Q: What is the target, and which site is in question?

A: The target is the UPF0346 protein SAMN05216565_103465, from Bacilli. The site is a helical stretch with aromatic and acidic side chains, together with its flanking loops. The structures and outcomes discussed here are all computed predictions, unverified by measurement.

Q: The binder is a 119-residue nanobody, numbered sequentially along its chain rather than by an antibody scheme.

Target sequence: MRKSFYHYMLRYRNEKGKDDLSKFANNLYLDHGFPKNIYDYHEISTYLEFNGHYLDTMTIFDHAWELYQNDQE

Starting binder: QVKLEESGGGLVQAGRSLRLSCAASEHLSNFNYIGWFRQAPGKERESVAVIKVETSEKSYADSVKGRFTISRDNAKKTLYLQMNSLKPEDTAVYYCAALLVGDSVTASWGQGTQVTVSS

This is the structural model for those sequences.
């Protein structure tokens, strides 16, 4: 079964991490409303536009999405 | 089709206040989310303040917390942004945006209203 983007991102959690990816993963974990079982890029993107105040730019999300897509082996 | 129309922008001195309005063509209860976004020259568009309509929960960008207040008037189908203690870095085009219940992908956007804060 393919992992969801949410569950994939848990691997990047690092409470002391200062890089964009670690910060995104840390905040994503704390975001109780995040749609954890959604696989569609556009649904997640729209969610983050309205709910992702913790994300400095959507470019960070697009980079994380590329990692997710490339690691789905 | 949802229509959103912003008003209330303009030129204002730093430290002053401005109130933006967004008139919607539909009852606000028809949206999952409705909120304010802004885009400054040379920057990506960013979320400023959003209401989760179902819960009335409000969220704000860190840069505006304590200065800006989002509110709504359901009877008038109108969303508001009260902007206090304005700074030059608040200069941007401000957009109203909403996501209909049942639509998780495509938001509706207003045309934008310019806010310019002079030092």
């Amino acid at each position: 079964m393919r992992k969801s983007f949410y569950h994939y991102m848990l691997r990047y959690r690092n409470e002391k991490g200062k890089d964009d990816l670690s910060k995104f993963a840390n905040n994503l974990y704390l975001d109780h409303g995040f749609p954890k079982n959604i696989y569609d890029y556009h649904e997640i993107s729209t969610y983050l536009e309205f709910n992702g105040h913790y994300l400095d730019t959507m470019t960070i999300f697009d980079h994380a999405w590329e990692l997710y897509q490339n690691d789905q082996e | 089709q949802v229509k959103l129309e912003e008003s209330g922008g303009g030129l204002v001195q730093a430290g002053r206040s401005l109130r933006l309005s967004c008139a919607a063509s539909e009852h606000l209860s028809n949206f999952n989310y409705i909120g304010w976004f802004r885009q400054a020259p040379g920057k990506e568009r960013e979320s400023v303040a959003v209401i989760k309509v179902e819960t009335s929960e409000k969220s704000y960008a860190d840069s505006v917390k304590g200065r800006f207040t989002i509110s709504r008037d359901n009877a008038k189908k109108t969303l508001y942004l009260q902007m206090n203690s304005l700074k030059p870095e608040d200069t941007a085009v401000y957009y109203c945006a909403a996501l209909l219940v049942g639509d998780s992908v495509t938001a509706s956007w207003g045309q934008g209203t310019q806010v310019t804060v002079s030092s």

Each mutant is compared with its parent, the best design so far. How would binding shift if the binder took on V50R/V105F?

A: It would likely weaken. Two small binder valines give way to a charged arginine in CDR2 and a bulky phenylalanine in CDR3. Neither the starting design nor this mutant can be placed reliably on the target, so contacts cannot explain the loss.

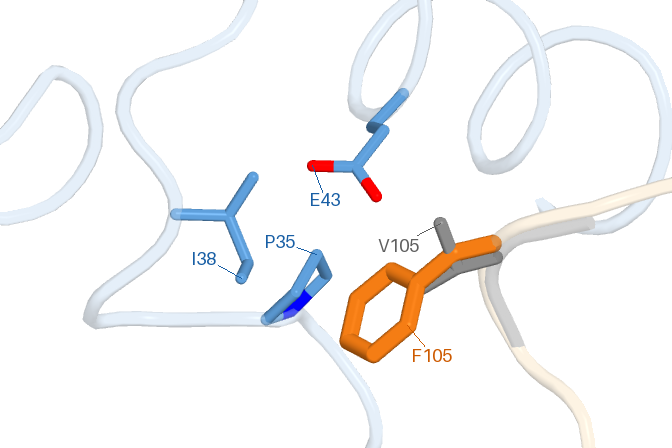
V105F is shown near target Pro35, Ile38 and Glu43, with the old binder laid onto the new pose, the old side chain gray, the new one orange and target residues blue. Only one of the repeated predictions is pictured each time, with dashes for its possible hydrogen bonds; a bond that most other predictions lack is treated as absent in the text.

Q: True or false: V105T would cost the binder some of its binding.

A: False; predicted binding stays about the same. Threonine keeps valine's branched shape while adding a hydroxyl. The binder's placement is still uncertain, and the starting design remains the parent.

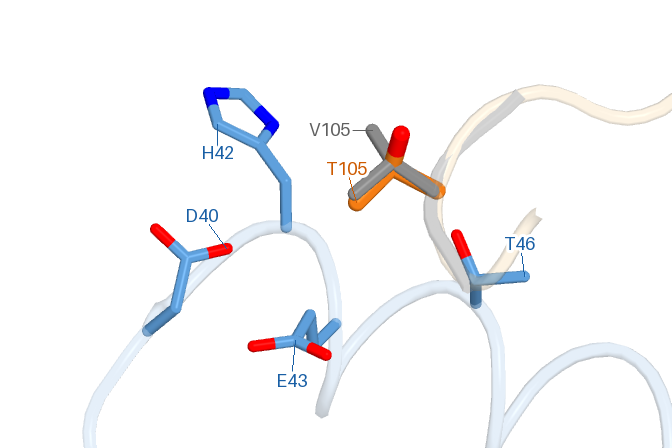
V105T is shown with target Asp40, His42, Glu43 and Thr46.

Q: How does S59L/V105D compare with the parent in affinity?

A: It is predicted to fall short. CDR2 gains a hydrophobic leucine while CDR3 gains a negative charge. With no dependable pose and both changes made together, neither can be singled out.

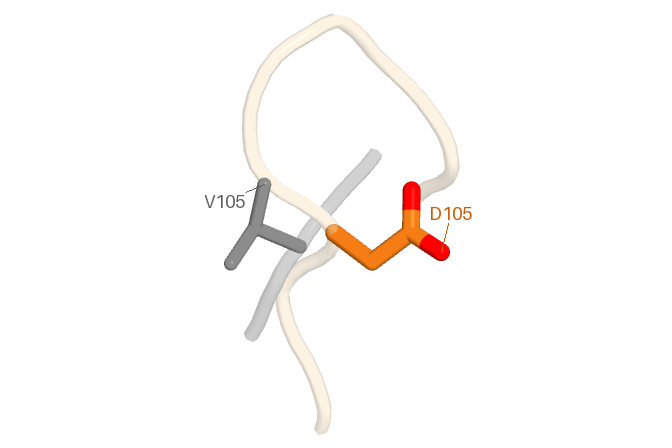
V105D is shown with the old binder laid onto the new pose and no target residue near enough to draw.

Q: For K52L, which way does binding move, if at all?

A: Downward: modelled binding deteriorates. Leucine removes a positive charge from the binder's CDR2, but how this loop meets the target is unresolved, and so is the cause.

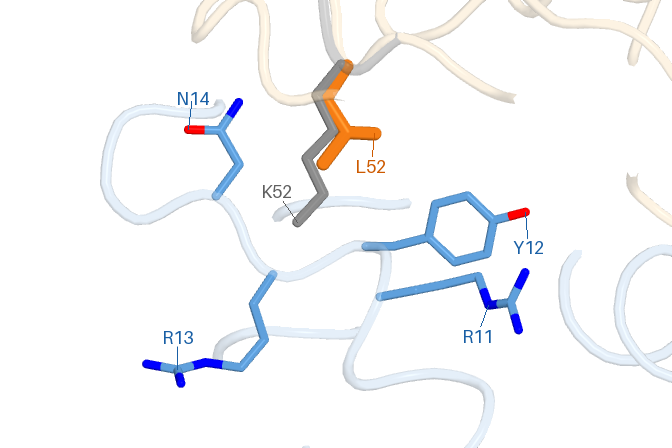
K52L is shown with target Arg11, Tyr12, Arg13 and Asn14, the old binder laid onto the new pose.

Q: What would happen to binding with L99F?

A: It would probably weaken. This CDR3 position stays hydrophobic but takes on a larger, rigid ring. There is again no trustworthy pose to interpret, and the parent is unchanged.

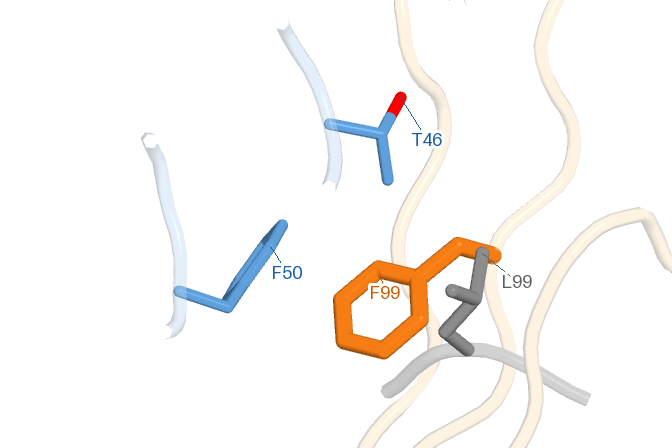
L99F is shown with target Thr46 and Phe50.

Q: True or false: S104G would cost the binder some binding.

A: False; it is predicted to gain binding, and a credible pose emerges. Binder Gly104, in CDR3, only grazes target Ile38 and Glu43. Glycine allows backbone shapes that other residues disfavor, so it may help by letting its neighbors settle against the target. This mutant becomes the parent.

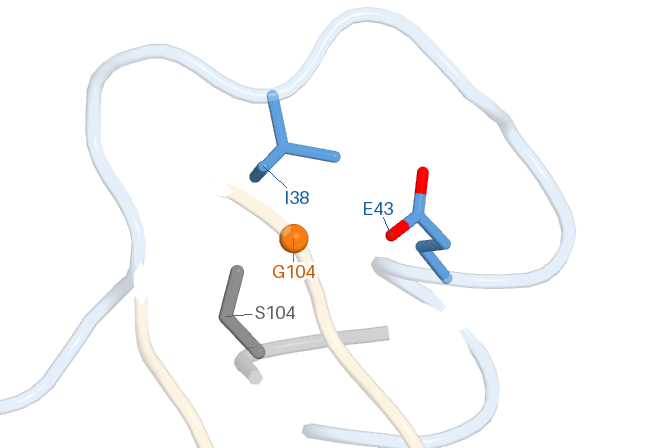
S104G is shown with target Ile38 and Glu43, the old binder laid onto the new pose.

Q: How does L99M/V105W measure up to this parent?

A: Its predicted affinity falls far short. In the parent, binder Leu99 rests against target Tyr47 and Phe50. Binder Val105 nestles among target Pro35, Glu43, Thr46 and Tyr47, and its backbone hydrogen-bonds to Glu43. The mutant has no reliable pose. Tryptophan may be too large for valine's place, though methionine could share the blame.

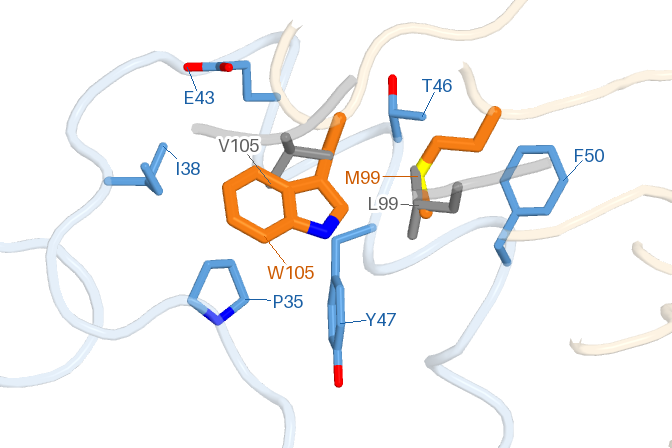
L99M/V105W is shown with target Pro35, Ile38, Glu43, Thr46, Tyr47 and Phe50.

Q: What is the direction of any change in binding with Y33W?

A: Sharply downward, in the prediction. Binder Tyr33, in CDR1, hydrogen-bonds to target Tyr47 and Asn51 and lies against both, as well as Phe50. With tryptophan, the binder's placement becomes uncertain. The wider ring lacks tyrosine's hydroxyl and plausibly suits this partly polar spot poorly.

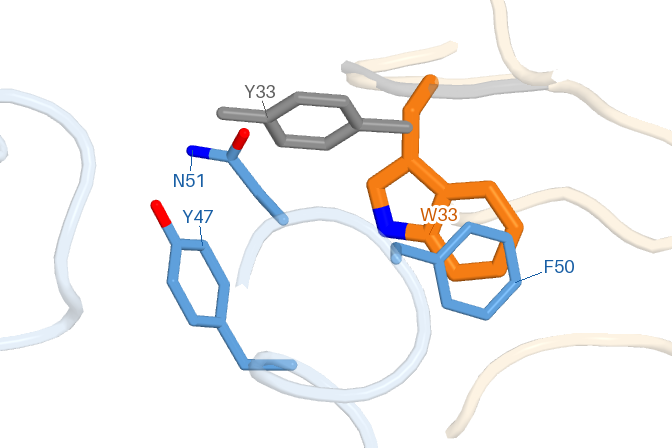
Y33W is shown with target Tyr47, Phe50 and Asn51, the mutant laid onto the parent's pose.

Q: How would binding shift with V105N?

A: It would likely weaken greatly. Valine's fit against target Pro35, Glu43, Thr46 and Tyr47 gives way to an unresolved pose. Asparagine is similar in size but polar and unbranched next to the backbone, which suggests that valine's shape or hydrophobic surface matters here.

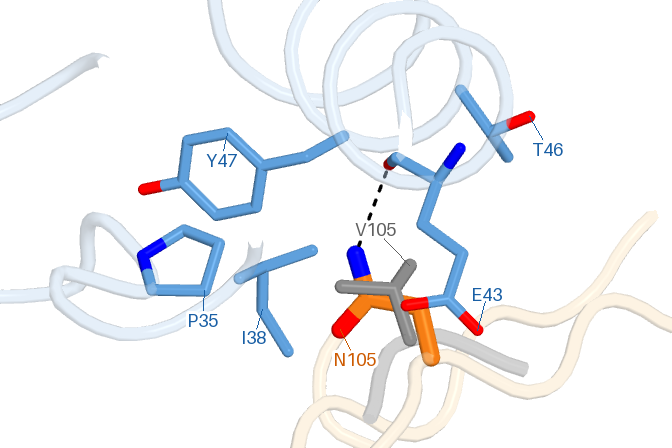
V105N is shown with target Pro35, Ile38, Glu43, Thr46 and Tyr47.

Q: True or false: Y33N/S59F would cost the binder some binding.

A: False; modelled binding improves. Binder Asn33 gives up tyrosine's contacts with target Tyr47, but still touches Phe50 and hydrogen-bonds to Asn51, and it adds a hydrogen bond to the Phe50 backbone. In CDR2, Ser59 has no consistent partner, whereas Phe59 reaches target His53, a chemically reasonable pairing of rings. Either mutation could supply the gain, and both are carried forward alongside S104G.

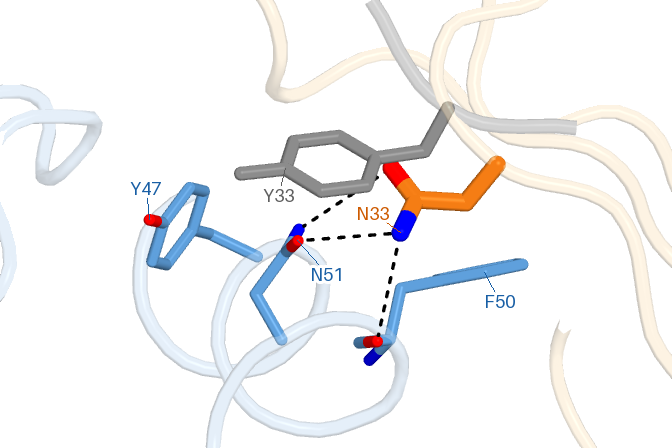
Y33N is shown with target Tyr47, Phe50 and Asn51.

Q: How does A107L compare with the parent in affinity?

A: It is expected to fall far short. Binder Ala107, in CDR3, sits against target Phe50, and leucine touches Thr46 as well. However, binder Trp109 loses its contact with Phe50, and target Pro35 passes from binder Val105 to Val101. The larger side chain appears to win its extra contact by displacing its neighbors.

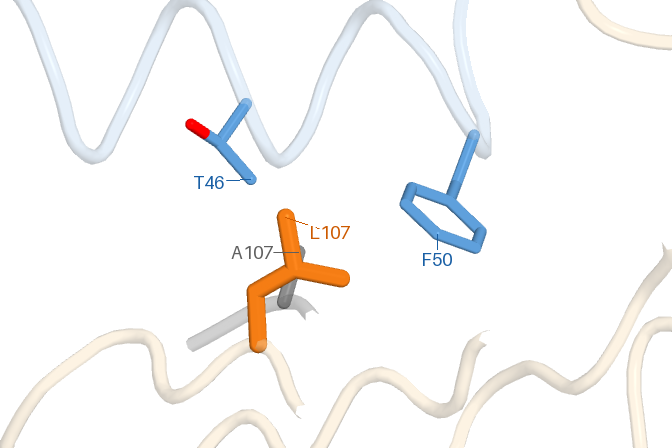
A107L is shown with target Thr46 and Phe50.

Q: For L99F/V105M, which way does any change in binding go?

A: Steeply downward, as computed. In the parent, binder Leu99 meets target Phe50, and binder Val105 meets target Pro35 and Glu43. The mutant cannot be placed with confidence. Both replacements are larger and may crowd this surface. L99F is also unfavorable alone in the starting design, but its share here is unknown.

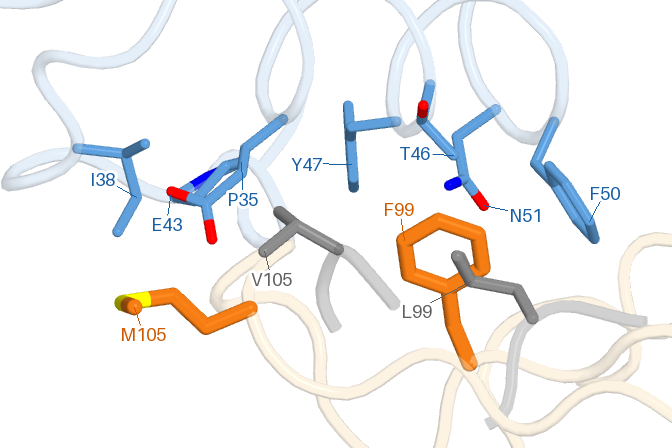
L99F/V105M is shown with target Pro35, Ile38, Glu43, Thr46, Tyr47, Phe50 and Asn51.

Q: How would binding respond to G104D?

A: It would likely weaken. Binder Gly104 only brushes target Tyr47 in this parent, while aspartate lies against it. Yet binder Trp109 loses target Phe50, and binder Glu44 comes near the like charge of target Asp62. Giving up glycine's flexibility may shift the binder unfavorably.

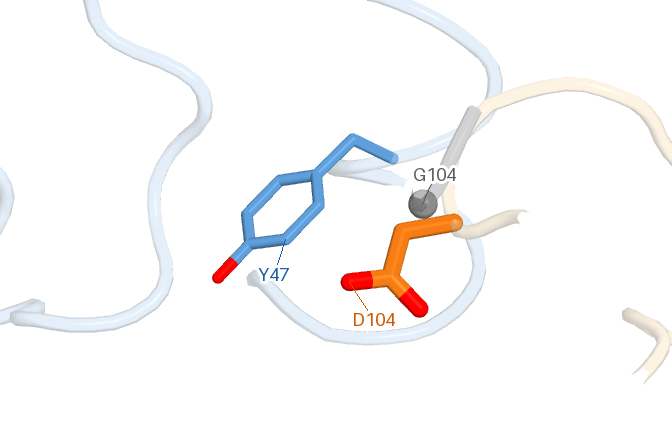
G104D is shown with target Tyr47.

Q: True or false: N33V would cost the binder some binding.

A: True, a loss is predicted. Valine still touches target Phe50, but its side chain cannot make asparagine's hydrogen bonds to the Phe50 backbone and Asn51. A new contact between binder Trp109 and target Glu49 apparently does not compensate, which points to a role for polar bonding at position 33.

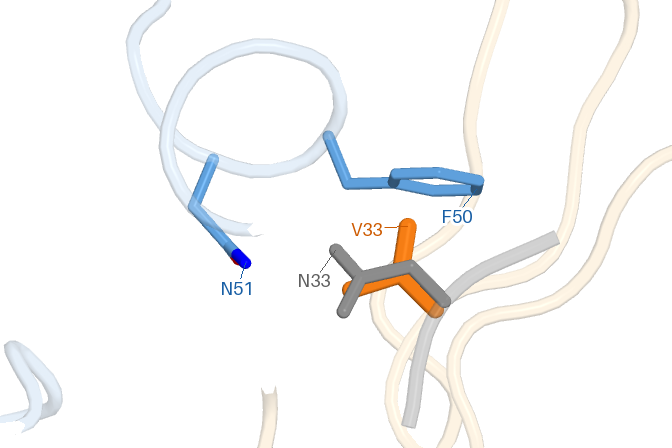
N33V is shown with target Phe50 and Asn51.

Q: Where does I34V stand against the parent in affinity?

A: It is predicted to outperform the parent. Neither isoleucine nor valine at this CDR1 position makes a lasting contact with the target, so contacts do not explain the gain. Removing a methyl group might adjust the binder's own packing beside Asn33, but that is conjecture. I34V is carried forward.

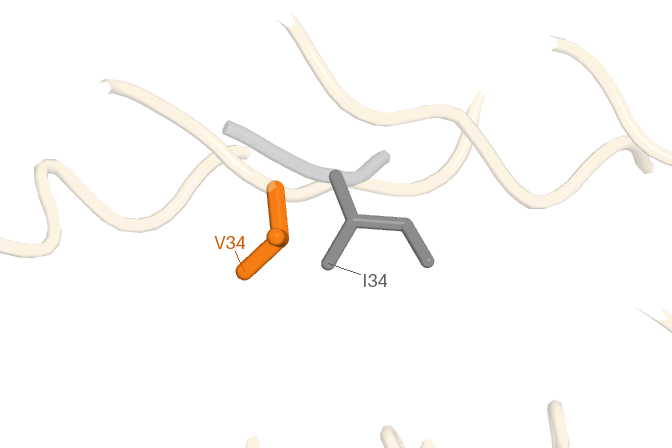
I34V is shown with no target residue near enough to draw.

Q: For N33Y/F59S, what is the direction of any change in binding?

A: Downward: predicted binding deteriorates greatly. Both positions return to their starting residues. Binder Tyr33 keeps asparagine's target partners, Phe50 and Asn51, and regains Tyr47, while binder Ser59 loses the contact with target His53. This supports Asn33 and Phe59 as a pair, still without separating their contributions.

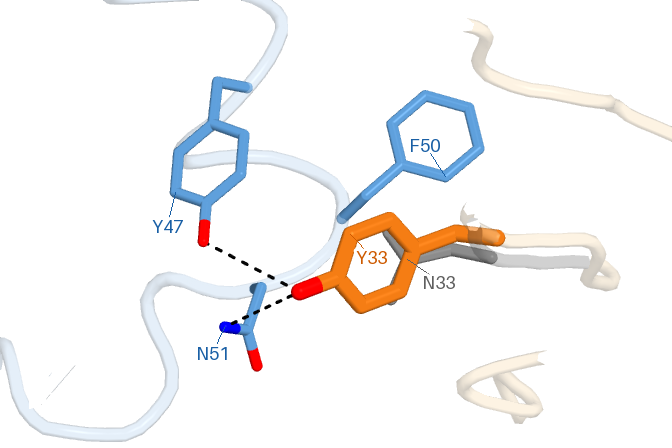
N33Y is shown with target Tyr47, Phe50 and Asn51.

Q: How would binding shift with G104D, now that the parent carries Val34?

A: It would probably weaken here too. Glycine's faint touch on target Ile38 and Glu43 is replaced by aspartate lying against Tyr47. A loss in both backgrounds suggests that this contact does not repay the cost of a stiffer loop, or of a negative charge near an acidic helix.

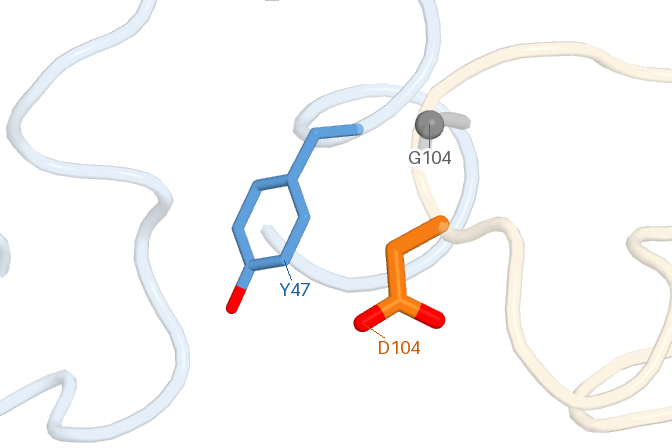
G104D is shown with target Tyr47, the old binder laid onto the new pose.

Q: True or false: N33K/V50R would cost the binder some binding.

A: True, and the predicted loss is large. Both new side chains keep their predecessors' contact with target Phe50 and add hydrogen bonds to its backbone, and Lys33 retains the bond to target Asn51. But binder Leu99 and Val101 lose target Tyr47, and binder Val105 loses its backbone bond to target Glu43. Although binder Trp109 gains target Glu49, like charges also approach: binder Asp103 nears target Glu43, and binder Glu44 nears target Asp62. Together, the long side chains may push CDR3 out of position.

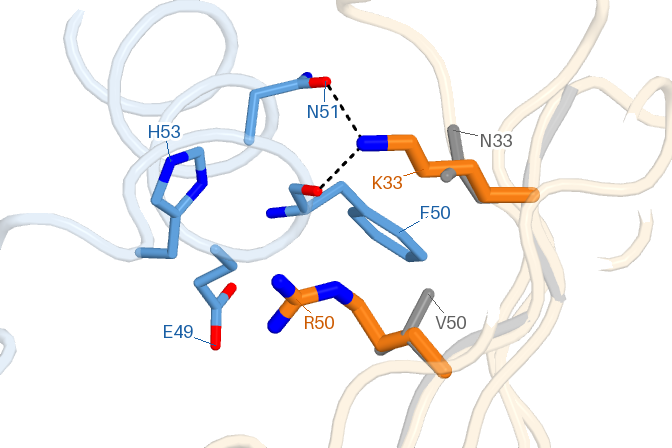
N33K/V50R is shown with target Glu49, Phe50, Asn51 and His53, the old binder laid onto the new pose.

Q: Which design comes out best overall?

A: The one carrying Y33N/I34V/S59F/S104G. It is predicted to bind far better than the start, with moderate confidence in its modelled interface.

Its sequence: QVKLEESGGGLVQAGRSLRLSCAASEHLSNFNNVGWFRQAPGKERESVAVIKVETSEKFYADSVKGRFTISRDNAKKTLYLQMNSLKPEDTAVYYCAALLVGDGVTASWGQGTQVTVSS

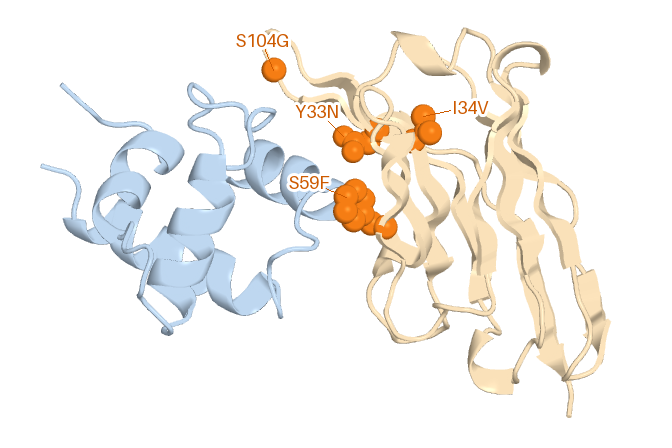
The whole final complex is shown with the target pale blue, the binder pale orange and the side chains that differ from the start as orange spheres.

Q: What does this target want from a binder?

A: The predictions favor a hydrophobic cradle around target Phe50, formed by binder Val50, Ala97, Leu99 and Ala107 with the framework's Phe37 and Trp109. Binder Leu99, Val101 and Val105 cover target Tyr47. Val105 also meets target Pro35 and Thr46 and bonds through its backbone to Glu43, while binder Arg45 forms a salt bridge with target Glu49.

On the binder, they favor a compact hydrogen-bonding residue at 33, facing target Asn51, paired with an aromatic ring at 59, facing target His53. They also favor valine at 34, leucine at 99, glycine at 104, a small branched side chain at 105 and alanine at 107.

They disfavor extra bulk at 99, 105 or 107, asparagine at 105, aspartate at 104, tryptophan or valine at 33, and long positive side chains at 33 and 50 together. An added contact tends not to help when it comes at the expense of the existing packing around target Tyr47 and Phe50.